Binder replacements against a carrier domain-containing protein

The target is a carrier domain-containing protein from Alphaproteobacteria.

Target sequence: MTLTLQQLRADIAAIIEQDASAIGDGDNLIDLGLDSMRVMNLAVQWEEQGVPLDFADLIEVPTVAGLWAIVEQRQG

Starting minibinder sequence: SMTPKEQVQAALRVTRASLRVVRQAYRYFKKILDADPGNEGARAKVEMVERYLASLSRREVALADLDRRL

Co-folded model of the target and the binder:
């Protein structure tokens, strides 16, 4: 199943315990609470779903817009 | 409600997914530490991830054994 931008935002919002509406696409997710433990938990969730994002992607690209750009490229 | 075997199998799937992710984290931080052995932040992350790997590996073995018995 293909991850949508809406689902990507919702998953991030849930892991950092904020409303999806409170997260801007360019906001630094580390500043919003996406620490290494939460990155690992989110990566596990997406690994189980077959989402084409890995630990390095999450650590190095800490914005919704950036992660979505990677997903778009890899999902086609 | 799930049977005990189904509960163990679900836990095993999550544990194995966790192991795959923690191995990715290990490779990521280990690469940084190998390139810069004095990087105390990377060293701390490697040590943390090594502890997770050990714990998850023990859990995986225990769950796999239990799955075979159920």
């Amino acid at each position: 199943m293909t991850l949508t931008l809406q689902q990507l935002r919702a998953d991030i919002a849930a892991i950092i315990e904020q409303d999806a509406s409170a997260i801007g696409d360019g906001d630094n997710l580390i500043d919003l609470g996406l620490d290494s433990m939460r990155v690992m938990n989110l990566a596990v969730q997406w690994e189980e779903q077959g989402v084409p994002l890995d630990f390095a992607d999450l650590i190095e690209v800490p914005t919704v817009a950036g992660l979505w750009a990677i997903v778009e490229q890899r999902q086609g | 409600s799930m049977t005990p075997k189904e509960q163990v199998q679900a836990a095993l799937r999550v544990t194995r997914a966790s192991l795959r992710v923690v191995r990715q984290a290990y490779r990521y931080f280990k690469k940084i530490l190998d390139a810069d052995p004095g990087n105390e932040g990377a060293r701390a992350k490697v040590e943390m991830v090594e502890r997770y790997l050990a714990s998850l590996s023990r859990r995986e073995v225990a769950l796999a054994d239990l799955d075979r018995r159920l």

All structures and binding changes described here are computed predictions, not experimental observations.

1. What do the binder replacements Ser18→Asn and Gln24→Ser do to affinity for the target? Prediction: They lower it. In binder helix 1, Ser18 grazes target Val44, and Gln24 hydrogen-bonds to the backbone of target Phe55. The variant cannot be placed reliably. Serine may be too short for that bond, but the two effects cannot be separated. The starting design remains the template, the best design so far, on which each trial builds.

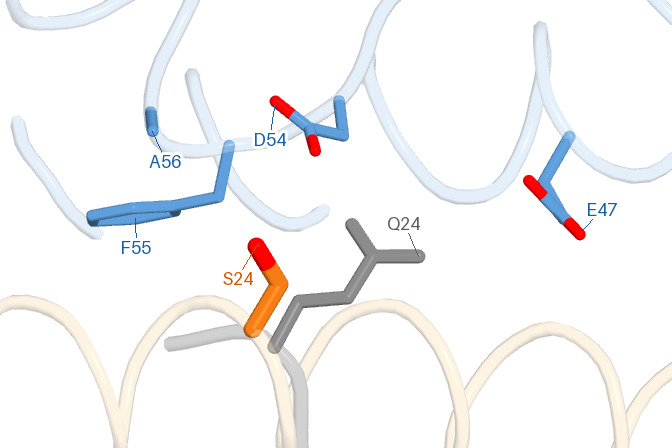
Gln24→Ser, with the old side chain gray, the new one orange, and target Glu47, Asp54, Phe55 and Ala56 blue. Dashes in these pictures mark polar contacts in a single prediction; some don't hold up in repeat predictions, and the text doesn't count them.

2. Is Val22→Ile with Met48→Trp likely to improve, impair or maintain binding? Prediction: It likely maintains it. Binder Val22 in helix 1 and Met48 in helix 2 only brush target Met40, whereas both larger replacements pack against it. The added hydrophobic bulk brings no evident benefit, so the template stays.

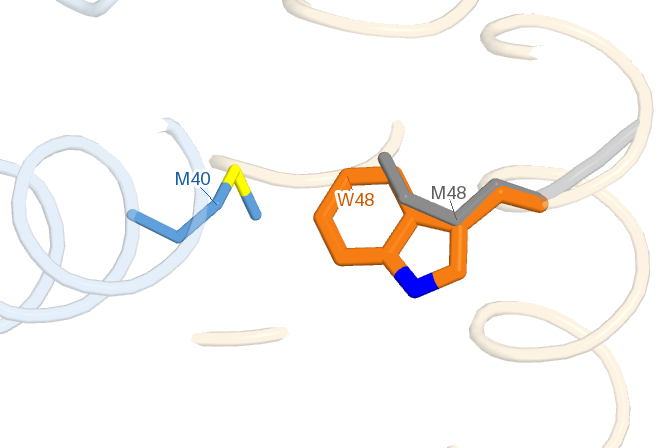
Met48→Trp beside target Met40.

3. Should I expect Tyr52→Ile to leave binding intact, or change it? Prediction: Change it, much for the worse. Tyr52 in binder helix 2 rests against target Met40, and the variant has no dependable bound arrangement. The shorter, branched isoleucine may be unable to reach across the interface. The template keeps tyrosine.

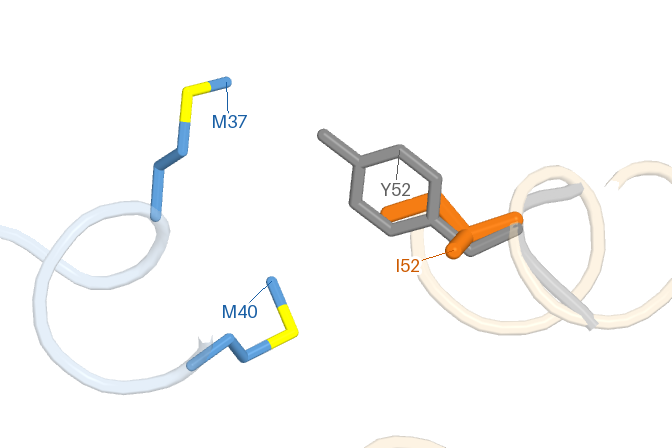
Tyr52→Ile, overlaid on the template's pose, with target Met37 and Met40.

4. Does Lys45→Glu compromise recognition of the target? Prediction: No, recognition improves greatly. Lys45 in binder helix 2 hardly meets target Ser36, whereas glutamate hydrogen-bonds to it. A carboxylate is a good acceptor for serine, which plausibly outweighs the lost packing between binder Val21 and target Glu47. This variant becomes the template.

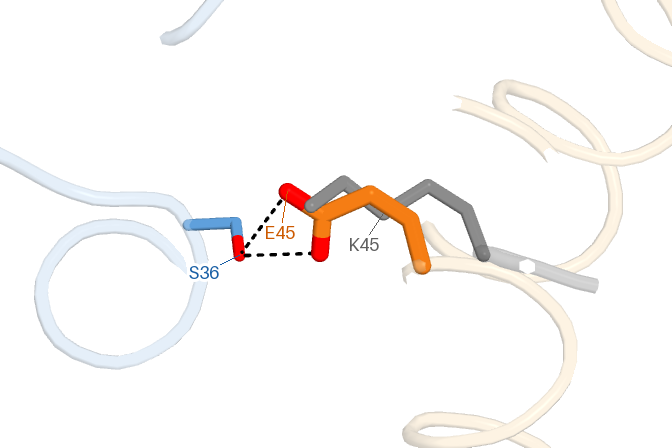
Lys45→Glu beside target Ser36.

5. What happens to binding if we go with Ser18→Phe? Prediction: It is roughly unchanged. Where serine skims target Val44, the ring lies against both Val44 and Asn41 of the target. Binder Val22, however, loses its packing against target Met40, perhaps cancelling the gain. The template keeps Ser18.

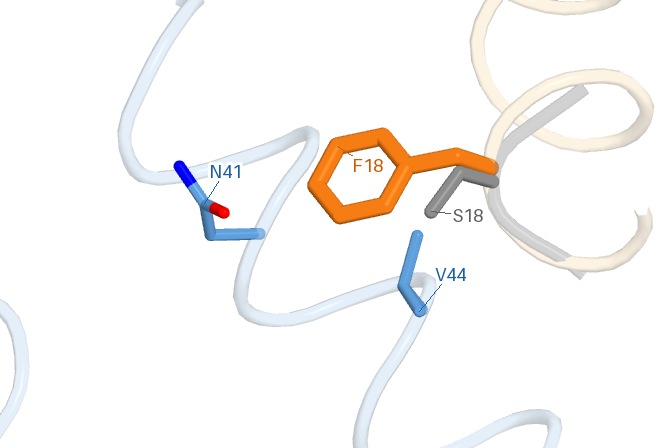
Ser18→Phe with target Asn41 and Val44.

6. Is the Ala17→Arg variant expected to strengthen or weaken binding? Prediction: To weaken it. Ala17 in binder helix 1 lightly touches target Val44, Glu47 and Glu48. Arginine packs against them and forms a salt bridge with Glu47. These apparently favorable contacts do not explain the decline, and the replacement is dropped.

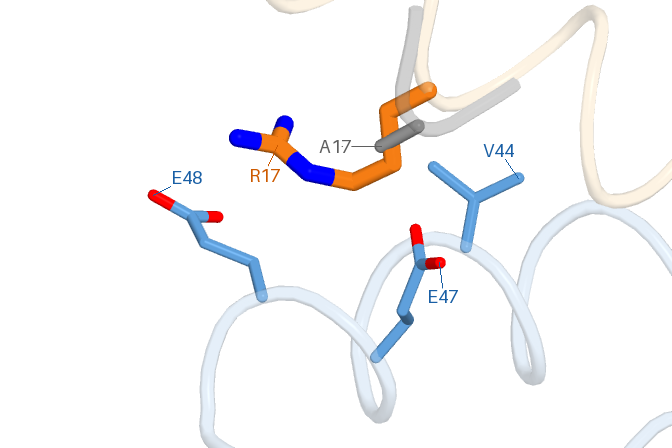
Ala17→Arg with target Val44, Glu47 and Glu48.

7. What does Tyr28→Lys do to affinity for the target? Prediction: It lowers it sharply. Tyr28 in binder helix 1 covers target Phe55, Ala56, Ile59 and Glu60, while the variant finds no convincing placement. A slender, charged chain is probably a poor substitute for a ring on this largely hydrophobic patch. Tyr28 stays.

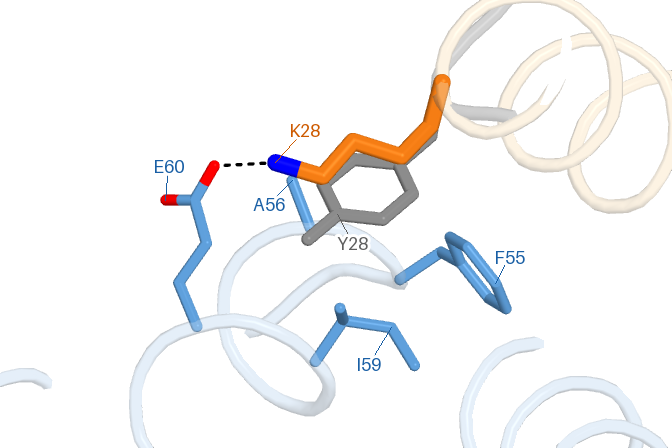
Tyr28→Lys with target Phe55, Ala56, Ile59 and Glu60.

8. Is Val14→Phe with Ser18→Asp likely to improve, impair or maintain binding? Prediction: It likely impairs it. Both helix 1 positions go from marginal contact to packing, Phe14 against target Glu48 and Asp18 against target Val44. Placing a carboxylate against a nonpolar side chain may be costly, but this trial isolates neither replacement. Neither is kept.

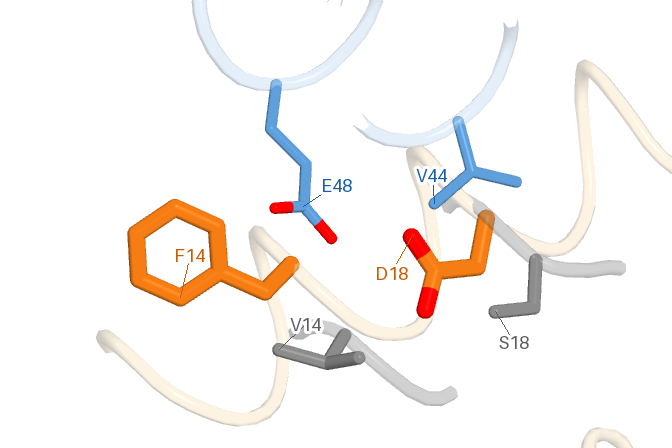
Val14→Phe and Ser18→Asp with target Val44 and Glu48.

9. Should I expect Gln24→Tyr with Glu45→Thr to leave binding intact, or change it? Prediction: Change it, greatly for the worse. The template's Gln24 hydrogen-bonds to the target Phe55 backbone, and its Glu45 to target Ser36. The variant's position on the target is uncertain. Losing both bonds could explain the drop, though each one's share is unknown. The template stands.

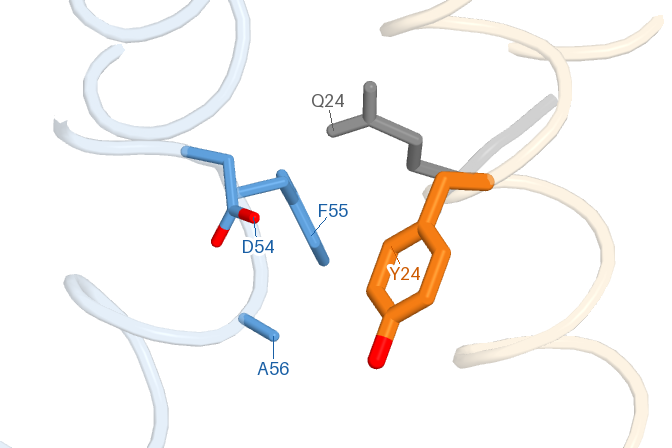
Gln24→Tyr with target Asp54, Phe55 and Ala56.

10. Does Gln24→Asn compromise recognition of the target? Prediction: Yes, recognition is compromised. The hydrogen bond to the target Phe55 backbone disappears, and binder Asn24 makes no lasting contact. Asparagine has the same amide on a chain one carbon shorter, which suggests that reach matters here. Gln24 is retained.

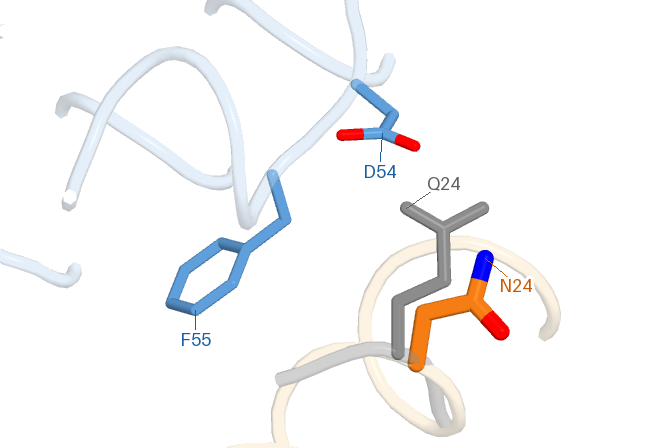
Gln24→Asn with target Asp54 and Phe55.

11. What happens to binding if we go with Tyr52→Arg? Prediction: It stays about the same. In the current template, Tyr52 lies against target Met37 and Met40, and arginine preserves the Met37 packing. Its long chain may supply reach that isoleucine lacks in trial 3, so a ring seems dispensable here. The template is unchanged.

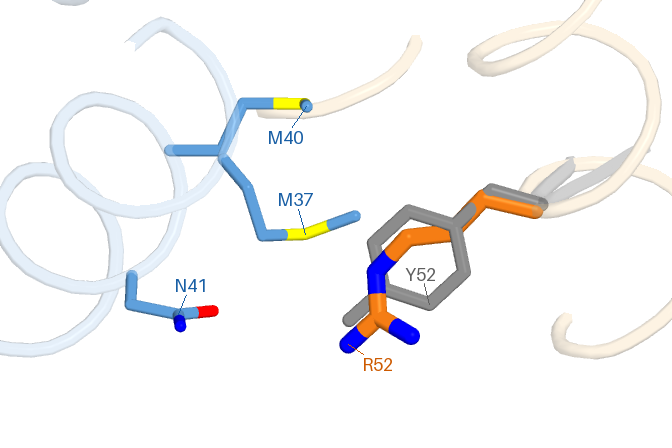
Tyr52→Arg with target Met37, Met40 and Asn41.

12. Is the variant with Ala25→Leu and Tyr28→Arg expected to strengthen or weaken binding? Prediction: To weaken it severely. Ala25 in binder helix 1 nestles against target Met40 and Phe55, next to the patch under binder Tyr28. No trustworthy complex emerges for the variant. Crowding by leucine, loss of the ring, or both could be responsible. Neither replacement is carried forward.

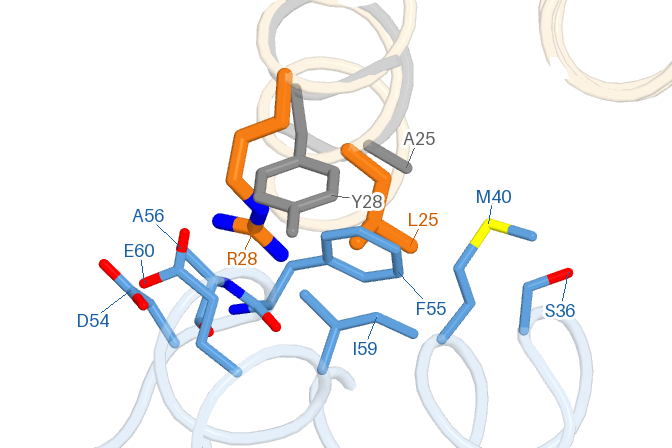
Ala25→Leu and Tyr28→Arg, overlaid on the template's pose, with target residues including Met40, Phe55, Ala56, Ile59 and Glu60.

13. What do Val14→Ala and Arg20→Lys do to affinity for the target? Prediction: They leave it essentially unchanged. Binder Ala14, like valine, only grazes target Glu48. Lys20, also in helix 1, keeps the salt bridge to target Glu47 and packs against it. Binder Ser18 and Val21 gain packing against target Val44 and Glu47, respectively, without clear benefit. The template stays.

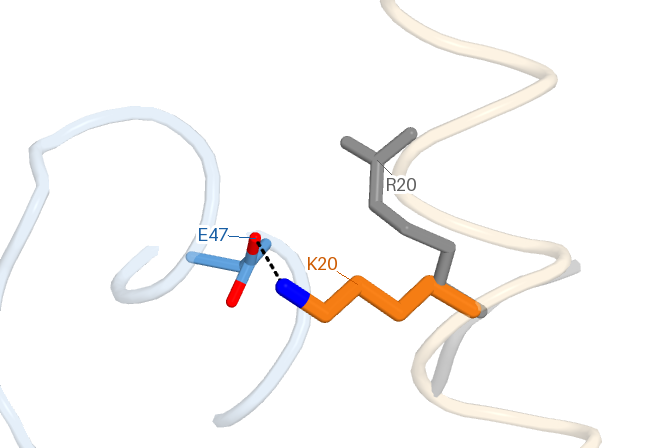
Arg20→Lys beside target Glu47.

14. Is Ala25→Leu alone likely to improve, impair or maintain binding? Prediction: It likely impairs it, by a wide margin. Even with binder Tyr28 present, the variant cannot be docked with confidence. Alanine's methyl group fits against target Met40 and Phe55, apparently leaving too little room for leucine. Ala25 stays.

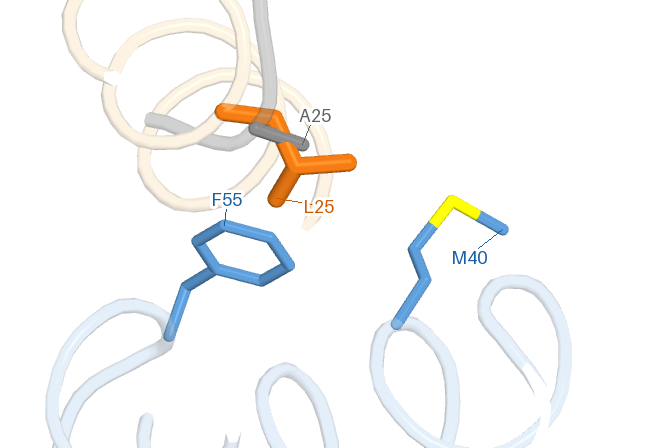
Ala25→Leu with target Met40 and Phe55.

15. Should I expect Arg20→Lys alone to leave binding intact, or change it? Prediction: Leave it intact. Lysine again preserves the salt bridge with target Glu47 and adds packing there. Either long, positively charged side chain seems to serve, and the template keeps arginine.

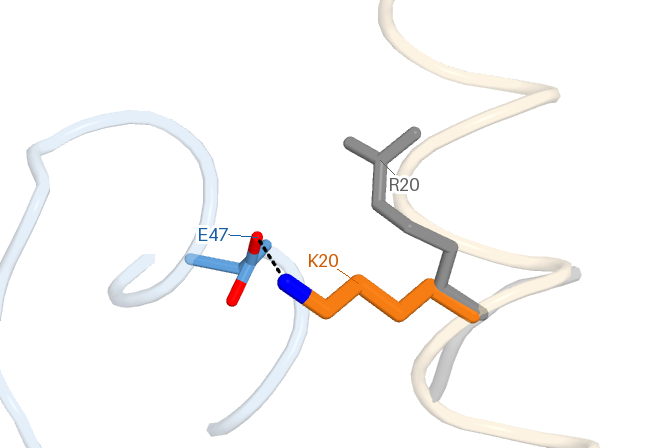
Arg20→Lys with target Glu47.

16. Does Thr3→Ser with Val22→Ala compromise recognition of the target? Prediction: No, recognition improves. Position 3, in a binder loop, has no persistent target contact with either residue. At position 22, valine's packing against target Met40 dwindles to a light touch. The contacts do not explain the gain, and neither replacement can be credited alone. Both enter the template, joining Glu45.

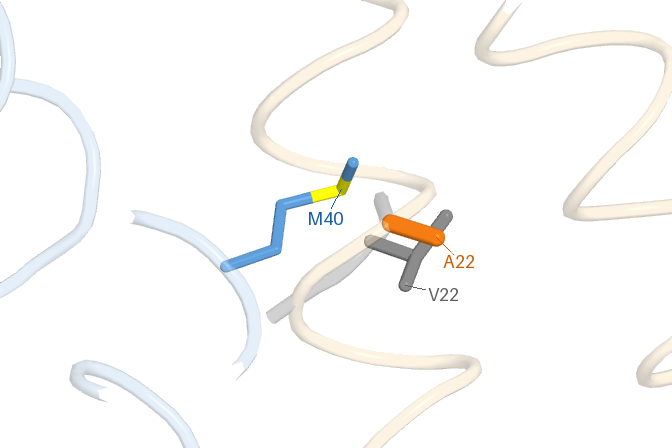
Val22→Ala beside target Met40.

17. What happens to binding if we go with Phe29→Leu? Prediction: Binding gets weaker. Phe29 in binder helix 1 presses against target Ser36, Phe55 and Ile59, whereas leucine holds no stable contact. The smaller side chain probably cannot span this surface, and new packing between binder Val49 and target Met40 does not compensate. Phe29 stays.

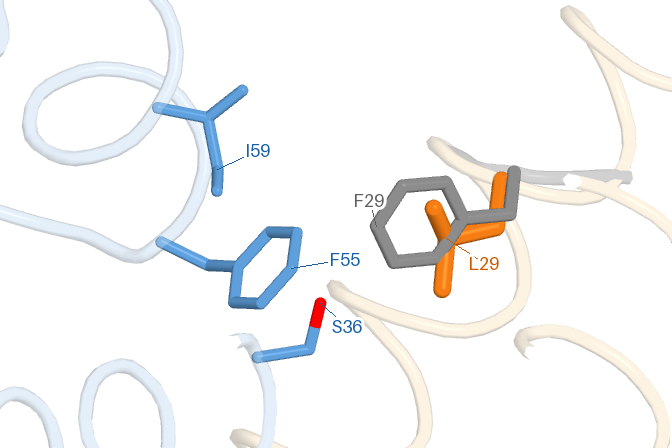
Phe29→Leu with target Ser36, Phe55 and Ile59.

18. Is the variant with Arg58→Glu and Ala64→Val expected to strengthen or weaken binding? Prediction: Neither; binding stays about the same. These binder helix 2 positions make no sustained target contact before or after, which probably explains why even a charge reversal is tolerated. The template is unchanged.

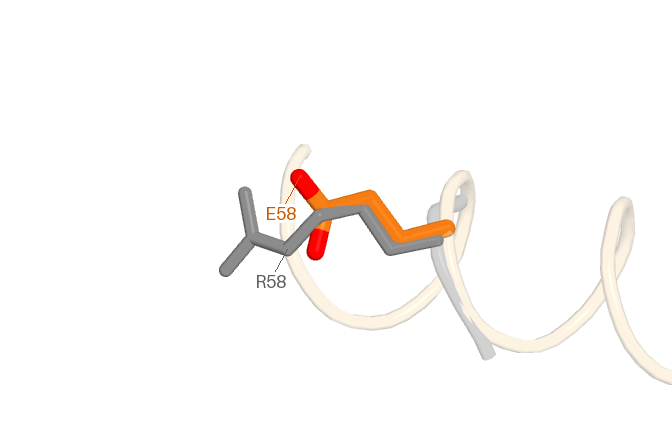
Arg58→Glu, with no target residue near enough to be drawn.

The best design overall comes from trial 16. It carries Thr3→Ser, Val22→Ala and Lys45→Glu, has a confidently modelled interface, and is predicted to bind far better than the starting design.

Final sequence: SMSPKEQVQAALRVTRASLRVARQAYRYFKKILDADPGNEGARAEVEMVERYLASLSRREVALADLDRRL

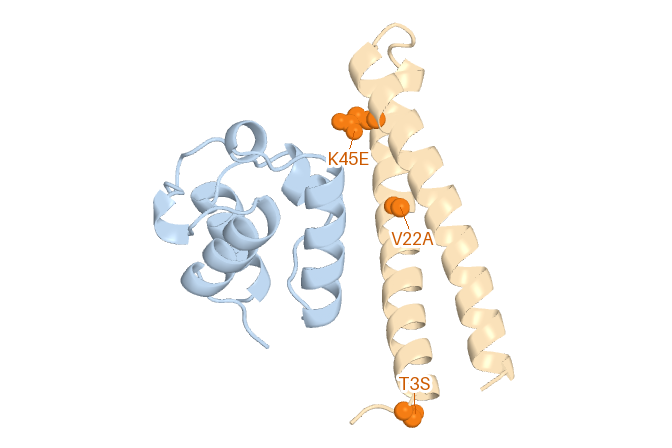
The whole final complex, with the target pale blue, the binder pale orange, and side chains that differ from the start as orange spheres.

What does this target want from a binder? The predictions favor a hydrophobic face on binder helix 1 with carefully matched side-chain sizes. Val21 lies against target Met40, Ala43 and Val44, and a small Ala25 fits against target Met40 and Phe55. Aromatic Tyr28 and Phe29 cover target Phe55 and Ile59, with Tyr28 also hydrogen-bonding to target Glu60. From binder helix 2, Met48 meets target Met40, while position 52 favors a long side chain, tyrosine or arginine, that reaches target Met37.

Among polar residues, the predictions most clearly favor Glu45 as a hydrogen-bond partner for target Ser36. Arginine or lysine at binder position 20 pairs with target Glu47. Glutamine is preferred to asparagine at position 24, although its bond to the target backbone is not among the final model's main contacts.

The predictions argue against leucine at binder positions 25 and 29, lysine at 28, isoleucine at 52 and arginine at 17. The larger side chains tried at 14, 18, 22 and 48 add packing without improving predicted binding, so more contact alone is a poor guide against this target.